Our target is shikimate kinase from the Terrabacteria group, with this sequence: MTKVLVTGMSGTGKSTALRELAARGHRTVDTDSSRWSHWADNDWIWREDAMSALLTSPGPLFVAGCKTNQGRFYSRFDHIVLLSAPASVLLARVTARADNPYGKTPAERAEILANLATVEPLLRATCTLEINAIVPVADVVARLETLVS

We start from this 93-residue minibinder: MSRRERRRRERKGHRLEIMWKLARMVNHPDVPFDIERILEEIRTIDNPRLRELGIDAKAKIAELRERRDELTLAESVRAVAGQFERIFEVMED

Backbone model:
Amino acid sequence: MTKVLVTGMSGTGKSTALRELAARGHRTVDTDSSRWSHWADNDWIWREDAMSALLTSPGPLFVAGCKTNQGRFYSRFDHIVLLSAPASVLLARVTARADNPYGKTPAERAEILANLATVEPLLRATCTLEINAIVPVADVVARLETLVS
Amino acid sequence: MSRRERRRRERKGHRLEIMWKLARMVNHPDVPFDIERILEEIRTIDNPRLRELGIDAKAKIAELRERRDELTLAESVRAVAGQFERIFEVMED
């Protein structure tokens, strides 16, 4: 029934929040995988047929994603939640993570800041709720749970 | 969700998609420049005022893309937003 999009820039904790939601028994889909995304138009975007079928399925659902074609589906979500964090926090998280090499060079950090400055304001202008992701993940998850209760 | 709320979400989502594609065209040299298709999708040619704004926007986006190494990303985004703000306002009337 209730469909919730959790969106935001890399490093805001979308995947972590969804893993905790899943551990609490909620239905979740993280769209940053080849099941849900593919290369098209030189971009890594949602597979639109797969997303349409997913959003037609019954029952509550949390979806995580941040893709250039997601706006096509905004009428299919009851809540569009932006997870945000200050640029310094995002850079610190990206440079500190050991299992993802992206963000380790000055050029990559500039790209992260560039995307933050262009995309996050657009997401903020179109979301239904913003959660500042500097709080503990449990608090983020508790806020998200209120949307489906 | 009501029909009116659904339409509002559709408009916001459409606006997001357009603005995000434009930001990518400005900031990523490997992204194809296909502004005409975007302007056709938002029907700028069907309204004389929108047509004028679309011509101005096309010229401005092309300029920003040529100068992307000279601008901060925030400057580019603000310039793109300024060009399309009036288009979206006219479309919503």
């Amino acid at each position: 029934m209730t469909k919730v999009l959790v969106t935001g820039m890399s490093g805001t904790g979308k995947s972590t929040a969804l893993r905790e939601l899943a551990a609490r028994g909620h239905r979740t889909v993280d769209t940053d995988s080849s099941r849900w995304s593919h290369w098209a138009d030189n971009d890594w975007i949602w597979r639109e047929d797969a997303m349409s079928a997913l959003l037609t399925s019954p029952g509550p659902l949390f979806v995580a994603g941040c893709k250039t074609n997601q706006g096509r589906f905004y009428s299919r979500f009851d809540h569009i939640v932006l997870l945000s964090a200050p640029a310094s926090v995002l850079l610190a998280r990206v440079t500190a993570r050991a299992d993802n090499p992206y963000g380790k060079t000055p050029a990559e950090r500039a790209e992260i800041l560039a995307n933050l400055a262009t995309v996050e304001p657009l997401l903020r202008a179109t979301c239904t709720l913003e959660i500042n992701a500097i709080v503990p993940v449990a608090d983020v998850v508790a806020r998200l749970e209120t949307l489906v209760s | 969700m009501s029909r009116r709320e659904r339409r509002r979400r559709e408009r916001k989502g459409h606006r997001l998609e357009i603005m995000w594609k434009l930001a990518r065209m400005v900031n990523h040299p490997d992204v194809p420049f296909d502004i005409e298709r975007i302007l056709e999708e938002i029907r700028t040619i069907d309204n004389p005022r929108l047509r004028e704004l679309g011509i101005d926007a096309k010229a401005k986006i092309a300029e920003l893309r040529e100068r992307r190494d000279e601008l901060t990303l925030a400057e580019s985004v603000r310039a793109v937003a300024g060009q399309f703000e009036r288009i979206f306002e006219v479309m919503e009337d």

Nothing here is measured in a lab: every structure and every effect is a computational prediction.

Variant H28N, assessed against the target, shows essentially no change in predicted affinity. The binder's His28 sits in a loop and only grazes the target's Glu111 and Asn115, while asparagine makes no lasting contact. There is apparently little here to lose, and the starting design remains the parent sequence.

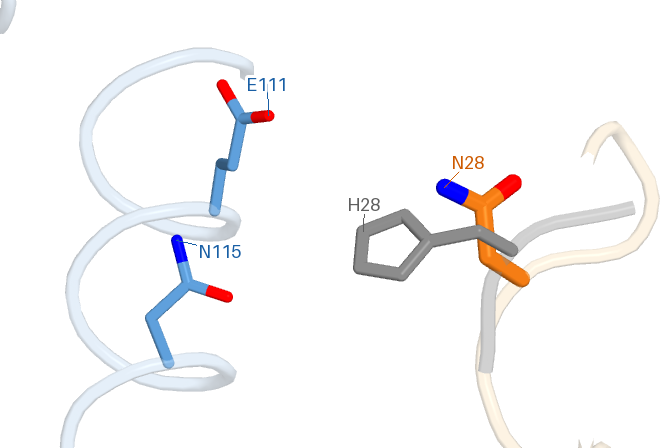
Here is H28N near target Glu111 and Asn115, with the old side chain gray, the new one orange and target residues blue. In every panel, a dashed line is a polar contact in that particular model; the text goes by what most predictions agree on, which may be fewer bonds.

For variant H14Q, predicted affinity is higher than for the parent sequence. His14, on the binder's first helix, brushes target Gly71, and glutamine has no steady partner, so local contacts don't explain the gain. Elsewhere, binder Arg9 and Arg15 settle against target Thr128 and Thr126, and binder Glu41 forms a salt bridge with target Arg72, suggesting an indirect effect. H14Q is carried forward.

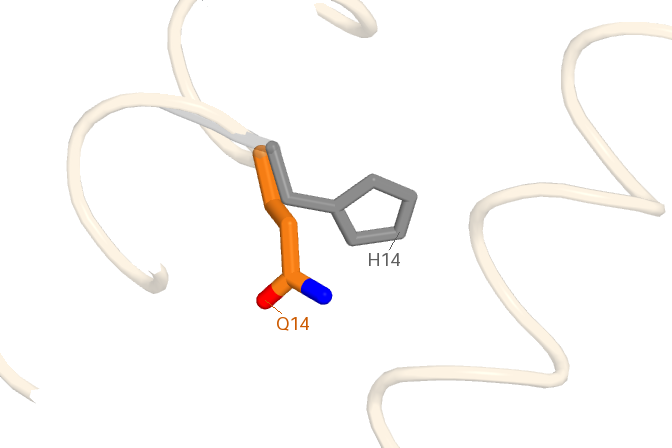
This is H14Q, with no target residue near enough to draw.

In the predictions, W20H appears to compromise binding. Trp20, on the first helix, lies against the target's Cys66, Lys67, Thr68, Gln70, Val119 and Leu123. Histidine reaches only Thr68 and Val119. It is still aromatic, but its ring is probably too small and polar to cover this patch as the indole does. The binder keeps Trp20.

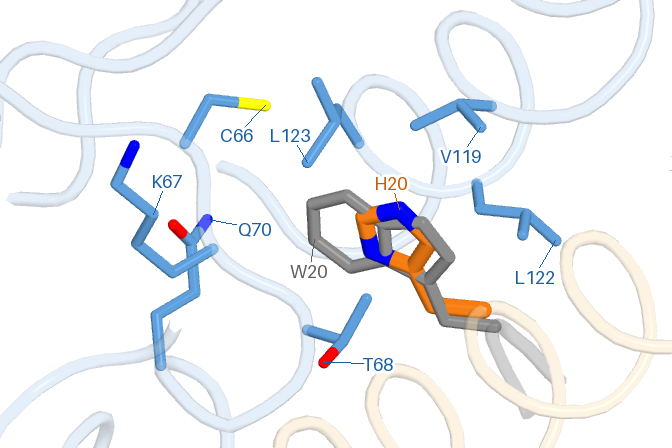
We see W20H among target residues including Cys66, Thr68, Val119 and Leu123.

Variant F33A, tested against the target, gives a predicted loss in affinity. Neither side chain at this binder loop position holds a target contact, yet binder Trp20 loses touch with target Leu123. Perhaps the phenylalanine supports the fold that presents the tryptophan. Phe33 stays.

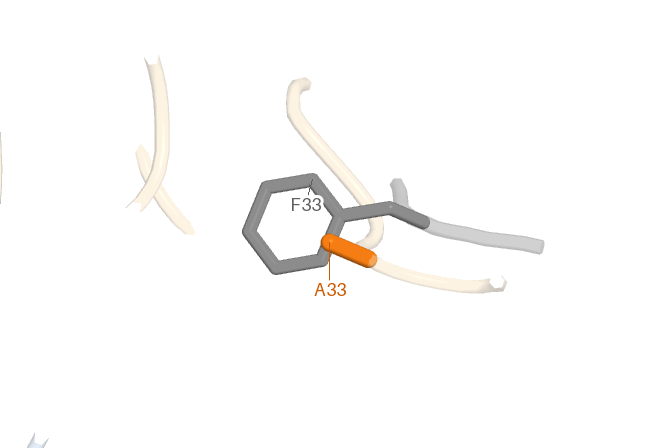
This view shows F33A, with no target residue in range.

For the variant combining R24L and E92R, modelled affinity is far higher than for the parent sequence. Arg24, on the first helix, forms a salt bridge with target Asp43 and a hydrogen bond to the backbone of target Asn42. Leucine trades these for packing against target Thr68, whose methyl group may suit a nonpolar neighbour. On the fourth helix, Glu92 has no steady contact, whereas arginine reaches target Ala125. Binder Arg9 also gains a hydrogen bond to the backbone of target Tyr74, and binder Glu17 and Ala23 meet target Asn69 and Thr118. We can't divide the credit, and both substitutions join H14Q in the parent sequence.

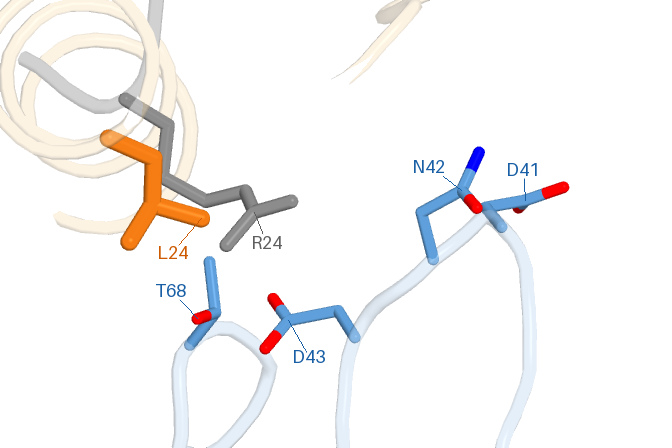
Here is R24L beside target Asp41, Asn42, Asp43 and Thr68.

By computation, R9F with L16E appears to compromise binding severely. Both sit on the first helix. In the parent sequence, Arg9 hydrogen-bonds to the target backbone at Tyr74, Phe77 and Asp78, and Leu16 nestles against target Tyr74, Leu122 and Leu123. The variant cannot be placed reliably, so we have no new contacts to read. Phenylalanine cannot make those hydrogen bonds, and glutamate would bring charge to a hydrophobic patch, so either could be responsible. Neither is kept.

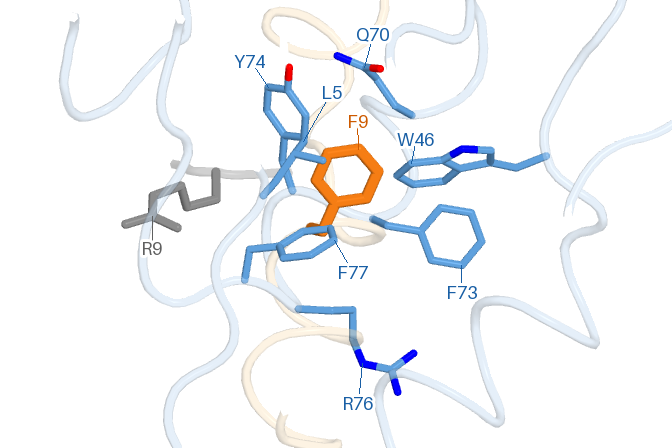
R9F is laid onto the earlier design's pose, with target residues including Phe73, Tyr74 and Phe77.

The variant with L16R and L73V, set against the target, shows a large predicted loss in affinity. Again, its placement is uncertain. Binder Leu73, on the fourth helix, normally rests on target Ala110, Glu111 and Ala114, and valine may be too short to do so. Both charges at binder position 16 have now accompanied a large loss, which fits its hydrophobic surroundings, though neither comes alone. The parent sequence stands.

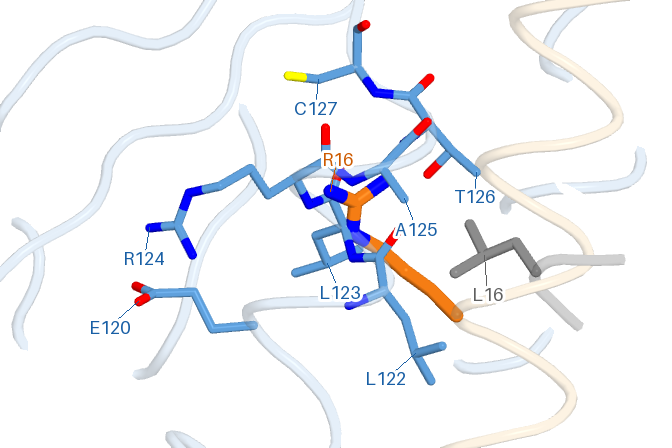
L16R is overlaid on the earlier design's pose, near target Leu122, Leu123 and Thr126.

With R9Q and L73Y together, expected affinity is far lower than for the parent sequence. Binder Gln9 keeps the hydrogen bonds to target Tyr74 and Phe77, but loses the one to Asp78, along with arginine's packing against target Tyr74, Ser75 and Ile80. Binder Tyr73 finds no stable contact. Shorter reach at one site or extra bulk at the other could explain this, and both substitutions are dropped.

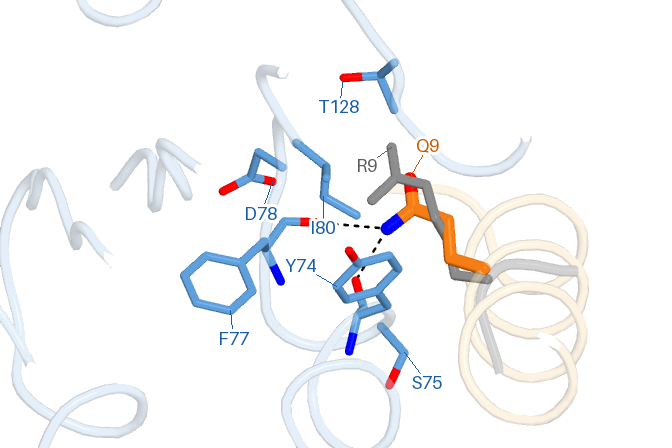
Here is R9Q with target residues including Tyr74, Phe77, Asp78 and Ile80.

As modelled, W20N appears to weaken binding greatly. Of the broad target patch under the tryptophan, asparagine touches only Thr68. New contacts from binder Leu24 and Phe33 to target Asp43 and Asn42 don't compensate. Taken with the histidine variant, this suggests that position 20 needs a large, mostly nonpolar surface. Trp20 stays.

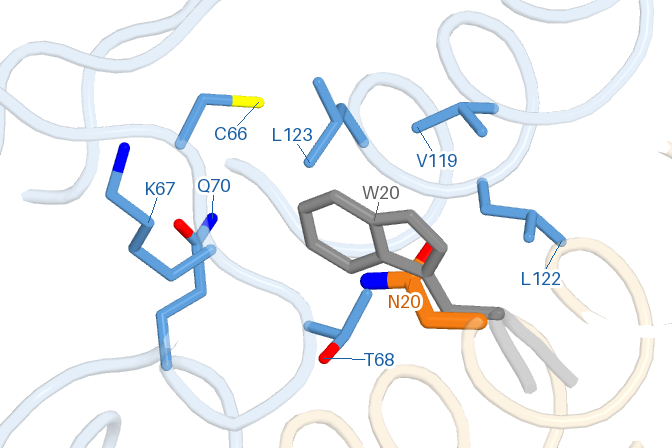
We see W20N amid target residues including Cys66, Thr68, Gln70 and Val119.

The variant with L24T and L73I, judged against the target, has a large computed loss in affinity. Binder Thr24 merely skims target Thr68, and binder Ile73 no longer holds the target. Both substitutions replace leucine with a side chain branched close to the backbone, which may fit these helical sites less well. Their effects can't be separated, and both leucines remain.

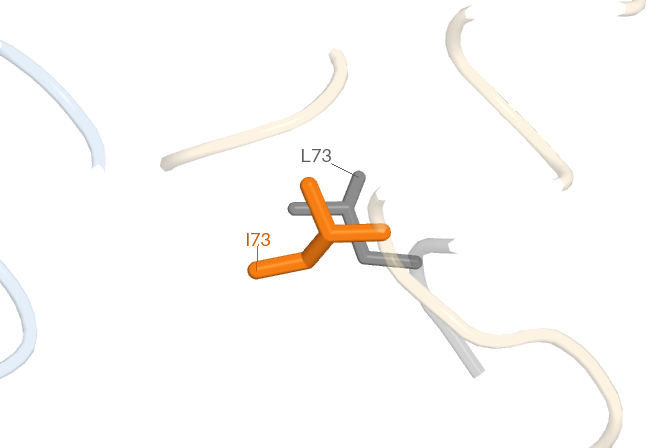
This is L73I, with the old binder laid onto the new pose and no target residue in range.

For the variant carrying V31R and L73T, predicted affinity is far below that of the parent sequence. Val31, in a binder loop, leans on target Asn42, which arginine hardly touches. Threonine at position 73 loses the leucine's contacts, plausibly because it is too short and polar for the target's Ala110 and Ala114. Either substitution may contribute, and neither is retained.

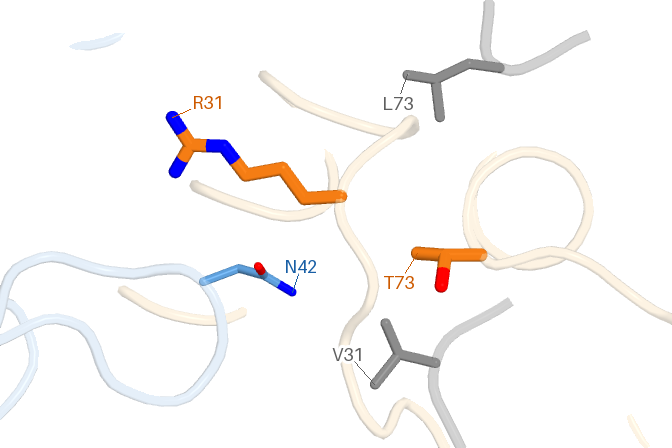
L73T and V31R appear with target Asn42, the old binder laid onto the new pose.

In the predictions, D69P appears to compromise binding badly. Neither aspartate nor proline at this position in the binder's third helix has a steady target contact. But proline lacks the backbone hydrogen that a helix relies on, and nearby binder Leu73 loses target Ala110 and Ala114. A distorted helix may therefore displace its neighbour. The binder keeps Asp69.

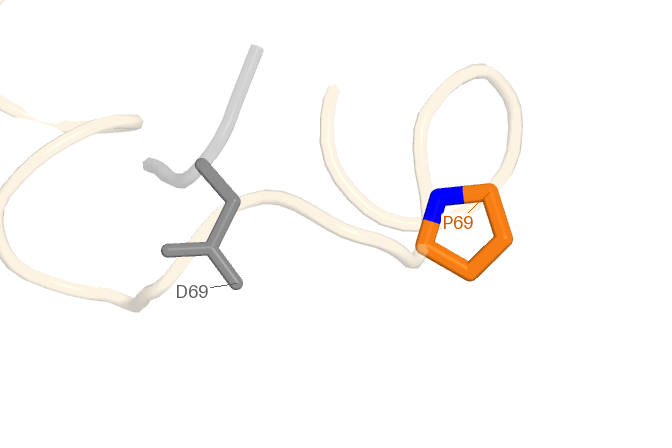
Here is D69P, with the old binder overlaid on the new pose and no target residue nearby.

Variant E17S, assessed against the target, gives a large predicted drop in affinity. Glu17, on the first helix, lies against target Asn69 and forms a salt bridge with target Arg72. Serine instead hydrogen-bonds to the target backbone at Thr68 and Gly71, while binder Arg9 loses its bond to target Tyr74. The new hydrogen bonds seem a poor exchange for glutamate's length and charge. Glu17 stays.

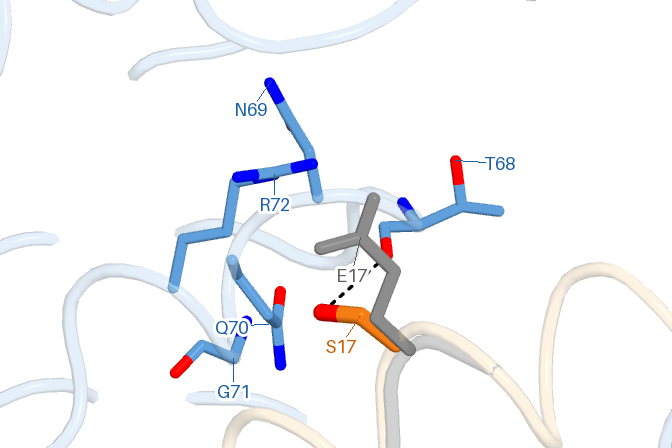
We see E17S beside the target stretch from Thr68 to Arg72.

With R6Y and L73F, modelled affinity is far lower than for the parent sequence. On the first helix, Tyr6 rests against target Ser75, which Arg6 only brushes. However, binder Glu10 loses that same serine, binder Arg9 lets go of target Tyr74, and binder Phe73 makes no lasting contact. Being hydrophobic may not be enough at position 73, although Tyr6 could also be the cause. Neither substitution is kept.

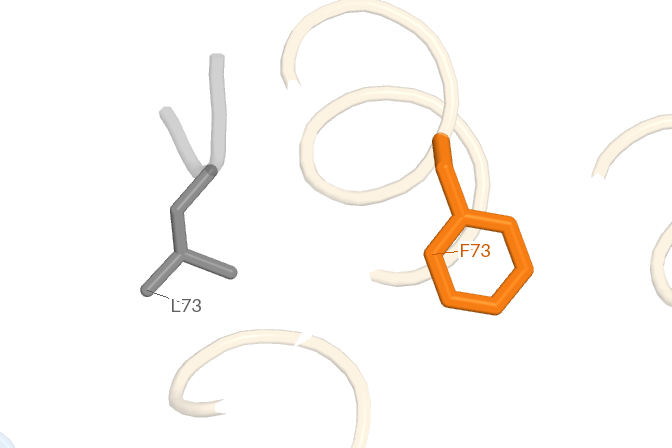
This shows L73F, with the old binder placed on the new pose and no target residue close by.

By computation, G13N appears to impair binding sharply. Gly13, on the first helix, lightly touches target Gly71 and Tyr74, while asparagine grazes target Tyr74 and Ser75. The binder shifts on the target, and its Arg9 loses hold of both Tyr74 and Ser75. Glycine probably permits a close approach that asparagine's side chain obstructs. Gly13 remains.

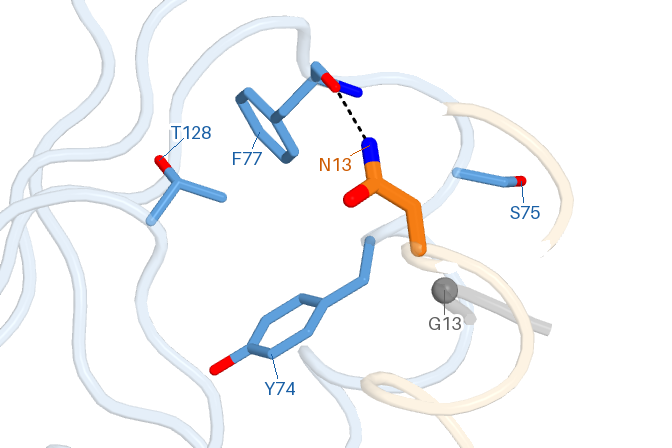
G13N appears with target Tyr74, Ser75, Phe77 and Thr128, the old binder laid onto the new pose.

Variant M91R, set against the target, shows a large loss in expected affinity. Met91, on the fourth helix, lies against target Leu122, and arginine gives up that contact. A flexible nonpolar side chain presumably suits the leucine better than a charged one. A salt bridge gained between binder Glu41 and target Arg72 doesn't make up the difference, so Met91 stays.

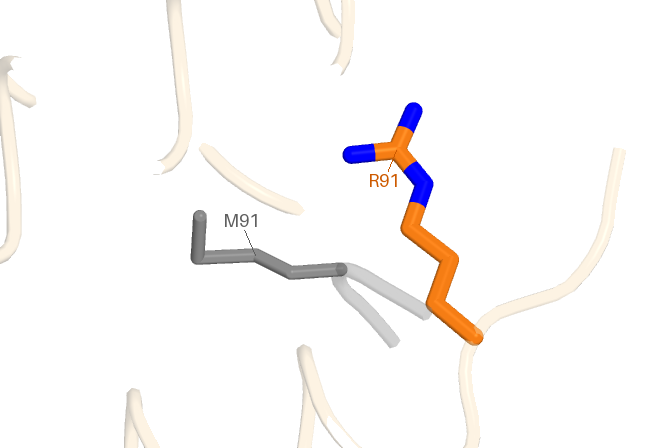
Here is M91R, with the old binder superimposed on the new pose and no target residue in range.

For the variant with R37V and F84A, predicted affinity is far lower than for the parent sequence. Arg37, on the binder's second helix, forms a salt bridge with target Asp41 that valine cannot make. Phe84, on the fourth helix, just grazes target Thr118, and alanine has no steady contact. Binder Ala23 and Leu73 lose packing too. The cause could be the missing charge, lost support from the aromatic ring, or both. Neither substitution is kept.

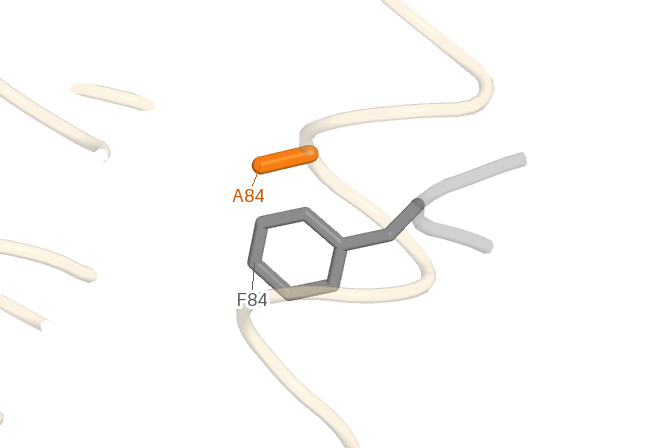
This is F84A, with the old binder laid onto the new pose and no target residue near enough to draw.

The best design overall therefore carries H14Q, R24L and E92R. Its interface is modelled with confidence, and it is predicted to bind far better than the starting design. Here is its sequence: MSRRERRRRERKGQRLEIMWKLALMVNHPDVPFDIERILEEIRTIDNPRLRELGIDAKAKIAELRERRDELTLAESVRAVAGQFERIFEVMRD

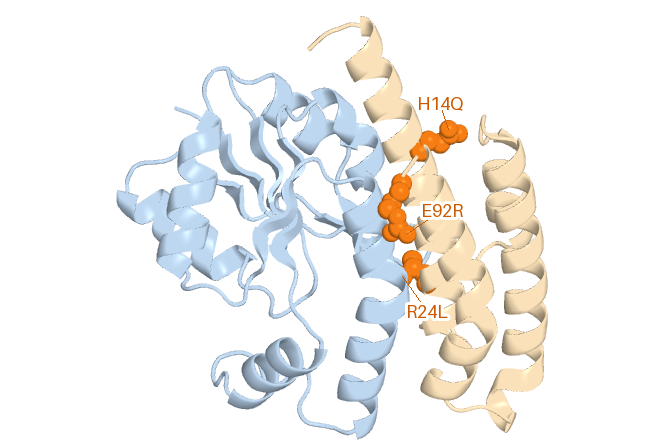
The whole final complex shows the target in pale blue, the binder in pale orange and the side chains that differ from the start as orange spheres.

So what does this target want from a binder? The predictions favor a first helix with a broad tryptophan at position 20, a glutamate at 17 facing target Arg72, and a glycine at 13 where room seems tight. On the fourth helix, they favor methionine at 91 against target Leu122. Single substitutions support each of these.

Paired substitutions give less certain support to binder Arg9 for bonding to the target backbone, Leu16 for the hydrophobic patch at target Tyr74, Leu122 and Leu123, Leu73 for target Ala110 and Ala114, and Arg37 for target Asp41. The predictions also favor binder Leu24 and Arg92 together, even at the cost of a salt bridge, and Gln14, apparently indirectly.

They disfavor shrinking the tryptophan and putting charge against the target's leucines. They also disfavor proline at binder position 69 and alanine in place of binder Phe33, where residues with no steady target contact may still hold the interface in shape.